Nanobody mutations against a Streptomyces VOC domain-containing protein

Target sequence: MPHLDFYAHVATRGDVLGVGIGAQPADWEAALGTDFLDVEDRGLLRRDYGLVELSFQEDDGAWPCFGVSVQVHRLRQGTESSVPAALRGVYGAFKARPGFEGLATAIAERGCSVEAETDGNGTAGDMHRYRVPESGVTIFVCADEEDAQGQSGEIWRLSVPPTWWREAG

Starting nanobody, numbered sequentially: QVQLQESGGGLVQPGGSLRLSCAASGSGIYKLVMGWYRQAPGKQRELVAAIDPFGDTDYADSVKGRFTISRDNAKNTVYLQMNSLKPEDTAVYYCTASRVSGKVLYWGQGTQVTVSS

In silico complex, binder last:
């Protein structure tokens, strides 16, 4: 399942090419390059590499990353335009609609667990959420659809949480 | 300066639901991580749920699937929907605000939630 190796790495390690939560924009540029779109608003910065979306907040002259999101659903718009060249160089080809069942297998092969989260506020026609306890990563998976589009079980997004939230207070 | 005011606590039977609200006032609310901590008698405060400026959430393992945090930036309000309540959820619940990179900067006064038959 080579096309799932990137997602399995993120899901089990919480980083992208060795760069993760707490890293500065320049560290991310060194890993993923400069082909991004930045939107800054009053000390918040969103950096969009397509497949990978990053969040930073200005803090005393620095800009630590506090959010890493793998926007898998964007691959439907075009894998070459959505995947940074650095990731294609390491992981090869990316499929437009990768499936969760294969990802869960790849996570287990890396020695990590996948737990379904009961969604107290989820709807049956929206998303299923899974968590990898070893990394804290959340995986959002398309829920069942009633029509012919057949999107159930496709990976929507992975989210890497900041580790300092658990140590706050 | 940010001030936080909780509401919605009370007495509820096991299996019941409550919705906590936290009204925030002050400047810069939109860029803060909003959250809920709780403290039961004789225990340390613990993180219950947090929501960052872009809407991403995190939860304590003990409340996942039962509690949901949300925010309304237009109203500067954060909510905690608590379903399937258990006696172990009995605590004072505190609304919090912090920078994404640091410790909690602001605490509310707390609201009591009591789950008992």
């Amino acid at each position: 399942m080579p096309h799932l190796d990137f997602y399995a790495h993120v899901a089990t390690r919480g980083d992208v090419l060795g760069v993760g939560i707490g890293a500065q924009p320049a560290d991310w540029e060194a890993a993923l390059g400069t082909d991004f779109l930045d939107v800054e608003d009053r000390g918040l910065l969103r950096r969009d590499y397509g497949l990978v979306e990053l969040s930073f907040q200005e803090d005393d002259g620095a800009w630590p990353c506090f959010g890493v999101s793998v926007q898998v659903h964007r691959l439907r718009q075009g894998t070459e335009s959505s995947v940074p060249a650095a990731l294609r160089g390491v992981y090869g080809a990316f499929k437009a609609r990768p499936g969760f069942e294969g990802l869960a297998t790849a996570i287990a092969e890396r020695g990590c667990s996948v737990e379904a989260e009961t969604d107290g506020n989820g709807t049956a026609g929206d998303m299923h959420r899974y968590r990898v306890p070893e990394s804290g990563v959340t995986i959002f998976v398309c829920a069942d659809e009633e029509d012919a589009q057949g999107q159930s079980g496709e990976i929507w997004r992975l989210s890497v949480p900041p580790t300092w939230w658990r140590e706050a207070g | 300066q940010v001030q936080l005011q909780e509401s919605g606590g009370g007495l509820v039977q096991p299996g019941g639901s409550l919705r906590l609200s936290c009204a925030a006032s002050g400047s810069g609310i939109y860029k803060l991580v909003m959250g809920w901590y709780r403290q039961a008698p004789g225990k340390q405060r613990e993180l219950v749920a947090a929501i960052d400026p872009f809407g991403d959430t995190d939860y304590a393992d003990s409340v996942k699937g039962r509690f949901t945090i949300s925010r309304d930036n237009a109203k500067n309000t954060v909510y905690l929907q608590m379903n399937s309540l258990k006696p172990e959820d009995t605590a004072v619940y505190y609304c919090t605000a912090s920078r994404v990179s640091g410790k909690v900067l602001y605490w509310g006064q707390g609201t009591q939630v009591t789950v008992s038959s």

All structures and outcomes here are unverified model predictions, not measurements.

The first variant, Y30W with V33W, was computed to be negative for binding against the starting design. In CDR1, Y30 had rested on target R42 and L44 and hydrogen-bonded to the R42 backbone, while V33 lay against target W165. The model could not place the variant reliably. Two tryptophans may have been too bulky, but neither can be singled out.

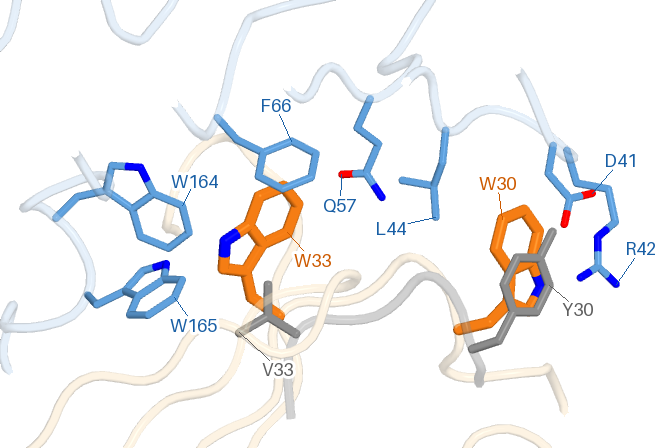
Y30W and V33W near target R42, L44 and W165, with old side chains gray, new ones orange and target residues blue. In every panel, a dashed line is a polar contact in that particular model; only those that persist from model to model count as bonds in the text.

For K31H with F54W, the predicted verdict was unfavorable. CDR1's K31 had touched target L44 and bonded to Q57 through its backbone. CDR2's F54 had covered target L44, R46, S55 and F66. No trustworthy pose emerged, so crowding around L44 is only a guess.

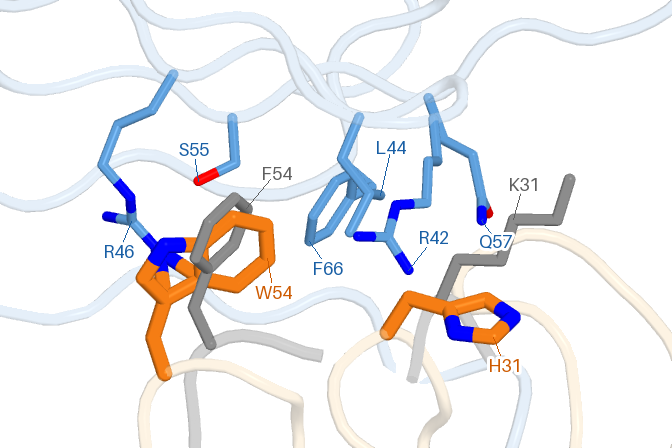
K31H and F54W beside target L44, R46, Q57 and F66.

The R99Y and V100L variant had weaker modelled binding than the parent, still the starting design. In CDR3, R99 had formed a salt bridge with target D59, and V100 had sat against Q57 and F66, its backbone bonded to Q57 and W164. Placement was again uncertain, though the lost charge or the longer leucine could have mattered.

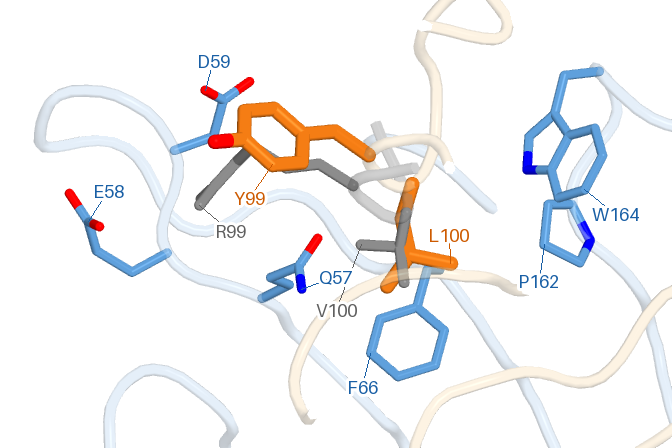
R99Y and V100L near target Q57, D59, F66 and W164.

D58Y was computed to be positive for binding and became the parent. This CDR2 aspartate had touched target W165 and paired with R166. Tyrosine gave up that salt bridge, but lay against W165, A168 and G169 and hydrogen-bonded to the G169 backbone. Although binder V33 lost contact with W165, a ring covering the target's C-terminal end seems to have been worth more than an ion pair.

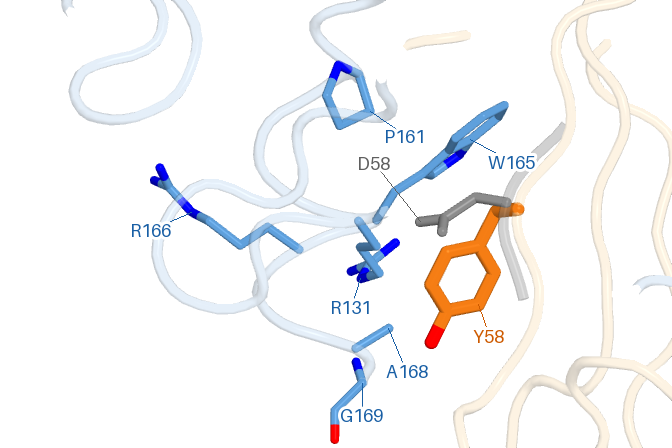
D58Y among target W165, R166, A168 and G169.

Looking at F54L with S101D, the prediction was unfavorable. Leucine kept target S55 and F66 but no longer reached L44 or R46, and CDR3 position 101 only grazed W164 either way. Binder L47 also lost target W164, and binder D52 lost F66. Reduced coverage could explain this, as could a new negative charge near target D59.

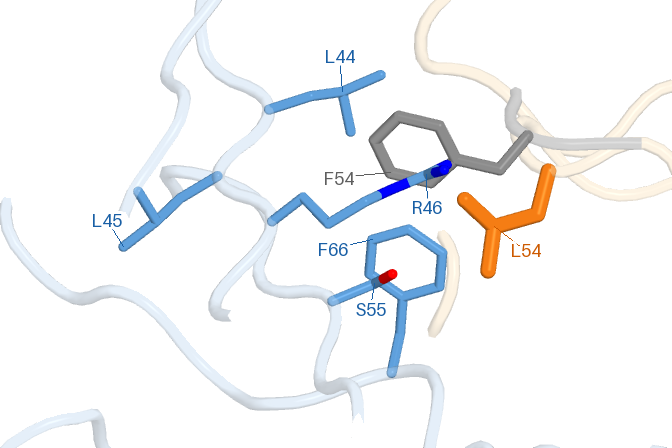
F54L facing target L44, R46, S55 and F66.

With Y30F and S101A, expected binding was weaker than the parent's. Each mutation removed a hydroxyl, one from the tyrosine that bonded to the target R42 backbone, the other from a serine that brushed W164. Lost hydrogen bonding is plausible, but the variant had no dependable pose to check.

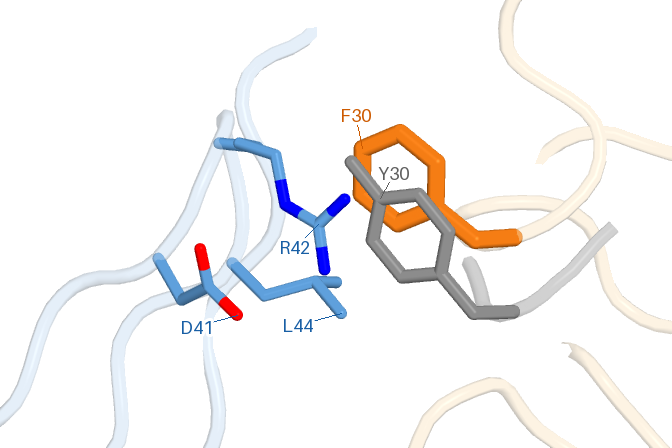
Y30F beside target D41, R42 and L44.

F54Y with S101T came out positive for predicted binding, and both were carried forward. Tyrosine covered the same target residues as phenylalanine, L44, R46, S55 and F66, while threonine lightly touched D59 as well as W164. A ring with a polar tip is reasonable for this partly polar patch, but the contacts hardly changed and do not explain the gain.

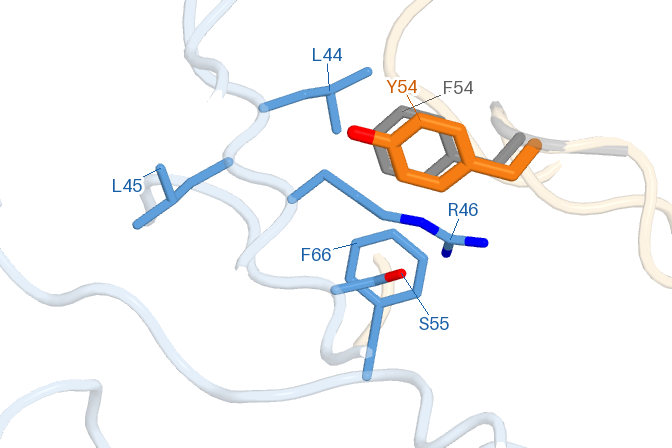
F54Y over target L44, R46, S55 and F66.

For K31N with V100A, the modelled verdict was strongly favorable, making this the next parent. N31 kept lysine's contacts with target L44 and Q57 and added a hydrogen bond to the R42 backbone. A100 retained valine's packing on Q57 and F66 and its backbone bonds to Q57 and W164, and binder Y30 gained contact with target D41. The new bond, the removal of a positive charge near R42 or a closer fit of CDR3 could each have contributed.

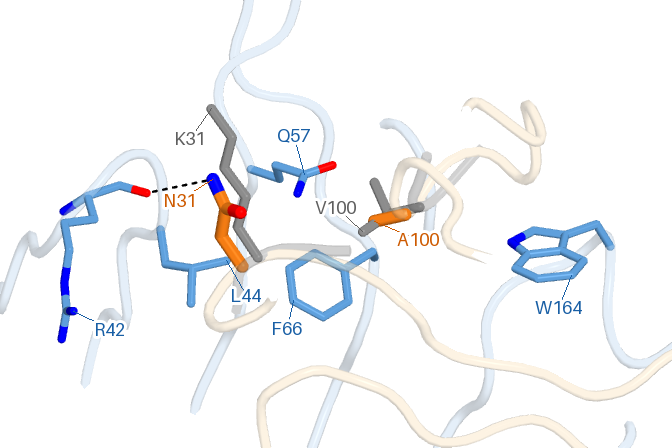
K31N and V100A with target R42, L44, Q57, F66 and W164.

The A100F variant was predicted to bind far more weakly than the parent. Phenylalanine kept alanine's backbone bonds and packing partners, but CDR2 suffered: D52 and P53 lost target F66, and Y54 lost S55. The ring probably wedged the neighboring loop away. As a lone mutation, this was good evidence that position 100 has little spare room.

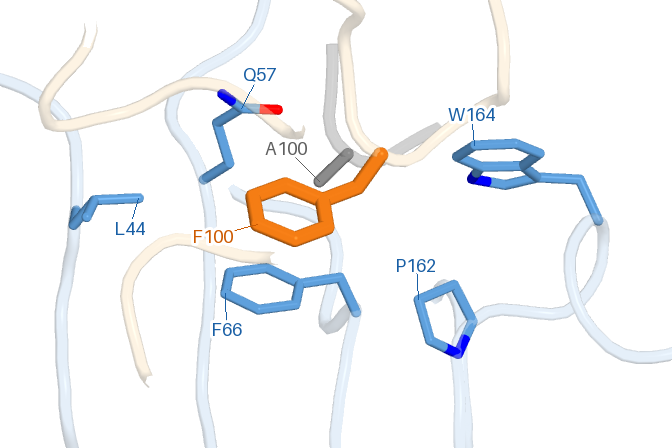
A100F beside target Q57, F66 and W164.

D52N with G102K was computed to be strongly negative for binding. D52 had touched target F66 and W165, whereas asparagine kept only W165. In CDR3, G102 had merely skimmed W164, and lysine formed a salt bridge with target D59. Binder R99 gained Q57 and T101 gained F66, but A100 lost its packing on Q57. The extra ion pair apparently could not offset the disturbance to the loops.

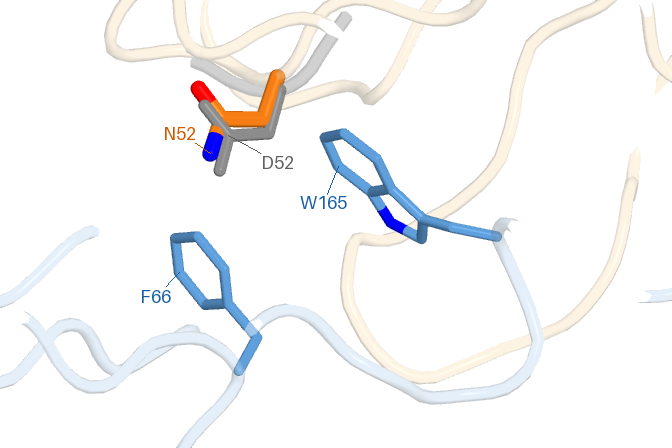
D52N next to target F66 and W165.

Looking at Y54I with D56E, the predicted verdict was unfavorable. Isoleucine touched target R46, S55 and F66, as tyrosine had in this parent. Glutamate preserved CDR2 D56's salt bridge to target R157, hydrogen bond to S159 and contact with W165, and binder Y58 picked up packing on G169. The contacts leave this decline unexplained.

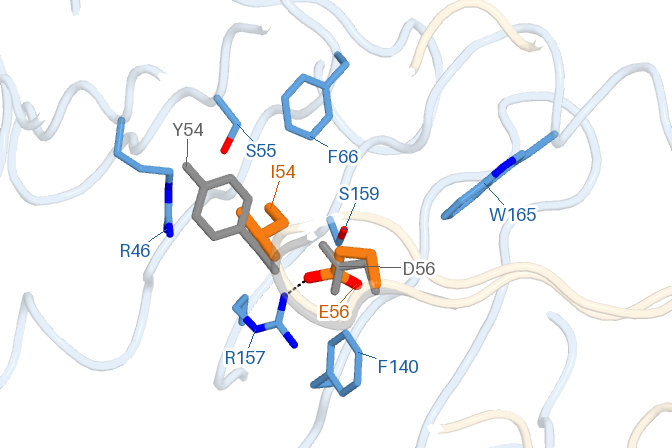
Y54I and D56E near target R46, S55, F66, R157 and S159.

For D52V with R99N, modelled binding fell below the parent's. Valine only brushed target F66 and P162, giving up aspartate's packing on F66 and W165. Asparagine lost arginine's salt bridge and scarcely reached target Q57 and D59. Binder T57 gained a backbone bond to target R129 and binder Y58 exchanged A168 for P161, while L47 lost W164. Both mutated sites loosened, so either could be responsible.

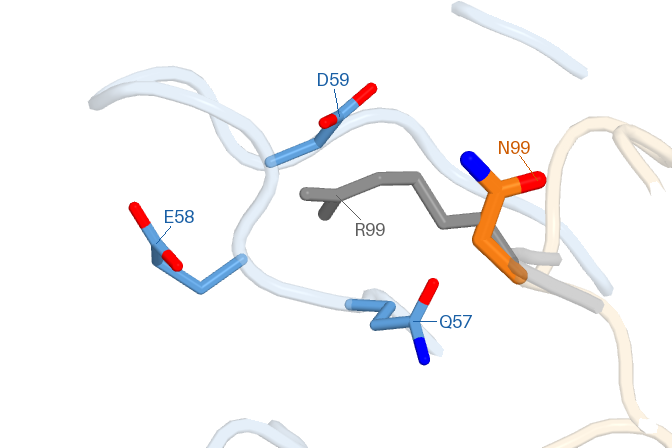
R99N near target Q57, E58 and D59.

Y58L with G102W was computed to be a large setback for binding. Leucine held target W165 but lost tyrosine's contact with A168. Tryptophan leaned on target D59, where glycine had only grazed W164. Binder T101 gained P64, but L47 lost W164 and D52 lost F66. Both replacements of G102 belonged to much poorer variants, suggesting a need for glycine's small size or flexibility, though neither was tested alone.

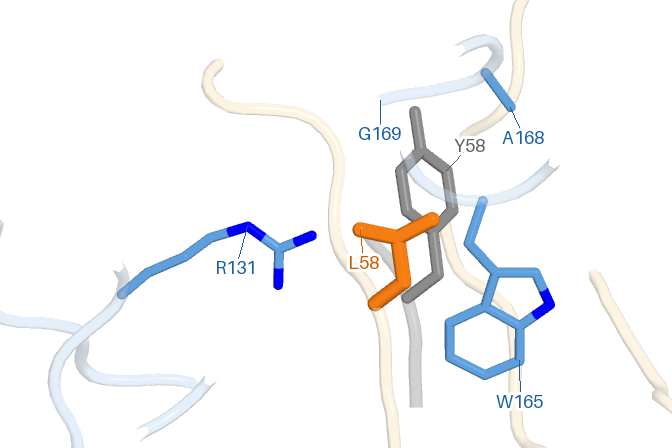
Y58L beside target W165, A168 and G169.

The modelled verdict on D52N with T101K was strongly unfavorable. N52 again kept target W165 and lost F66. Lysine settled against W164, which threonine had barely reached, and binder R99 gained contact with Q57 and a salt bridge to target E58. Meanwhile, binder V33 and L47 lost W164, and Y58 lost A168. The repeat casts suspicion on D52N, although both variants containing it also added a lysine to CDR3.

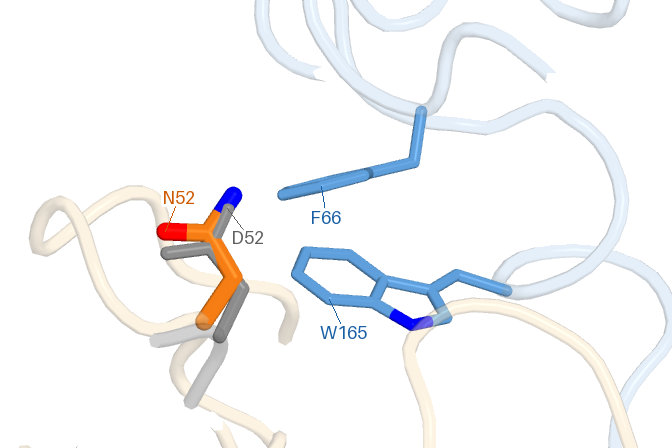
D52N with target F66 and W165.

The G28S and R99K variant had stronger predicted binding than the parent and replaced it. In CDR1, serine lightly touched target R42, where glycine had made no lasting contact. K99 stayed against target D59 but traded arginine's salt bridge for a hydrogen bond to the E58 backbone. Lysine may fit this acidic loop better, or serine may steady CDR1. Either way, that salt bridge appeared dispensable.

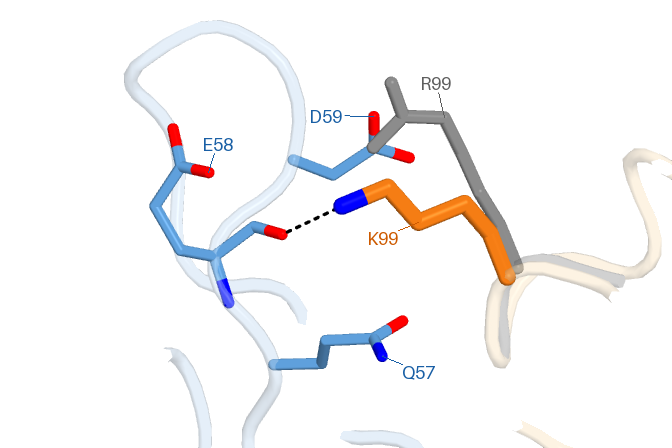
R99K beside target Q57, E58 and D59.

Y30K with D56I was computed to be negative for binding. Lysine replaced tyrosine's packing on target D41, R42 and L44 with a salt bridge to D41, which also put it close to the like-charged R42. Isoleucine touched target W165 but could not replace aspartate's bonds to R157 and S159. Binder N31 gained a bond to the D41 backbone, evidently too little to compensate.

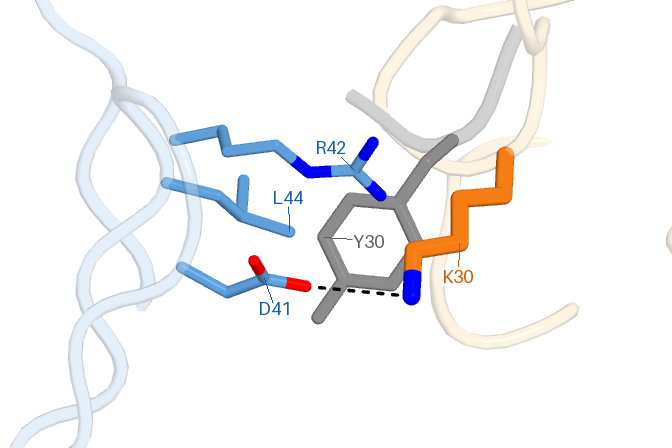
Y30K near target D41, R42 and L44.

The best design carried G28S, K31N, F54Y, D58Y, R99K, V100A and S101T. It had a confidently modelled interface and was predicted to bind far better than the start.

Final sequence: QVQLQESGGGLVQPGGSLRLSCAASGSSIYNLVMGWYRQAPGKQRELVAAIDPYGDTYYADSVKGRFTISRDNAKNTVYLQMNSLKPEDTAVYYCTASKATGKVLYWGQGTQVTVSS

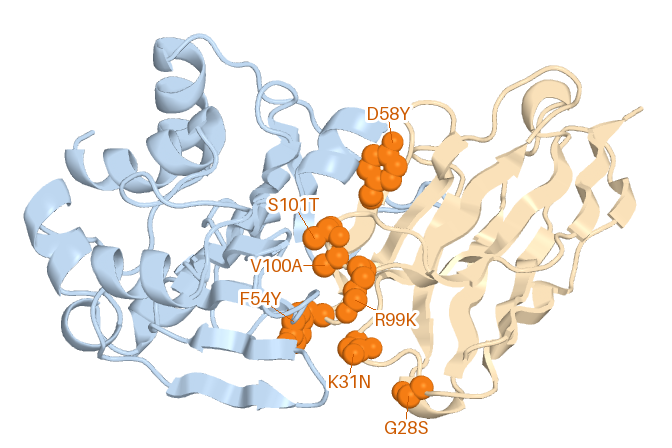
The final complex, with the target pale blue, the binder pale orange and side chains changed from the start as orange spheres.

The predictions favor a binder that covers target L44, F66, W164 and W165 without crowding them. Tyrosines suit binder position 30 against target D41, R42 and L44, position 54 across L44, R46, S55 and F66, and position 58 over W165 and A168. Position 100 is best kept small, its backbone bonded to target Q57 and W164. Binder V33, L47, A50 and P53 fill in the nonpolar contact.

The favored polar residues are N31 toward the target R42 backbone, D52 beside F66 and W165, D56 toward R157 and S159, and K99 and T101 at the target's E58 and D59 loop. Most of these preferences rest on paired mutations, so they are tentative. The predictions argue most clearly against a large ring at 100, and more cautiously against replacing Y30, D52, D56 or G102, putting an aliphatic residue at 54 or 58, or adding a salt bridge at the cost of existing packing.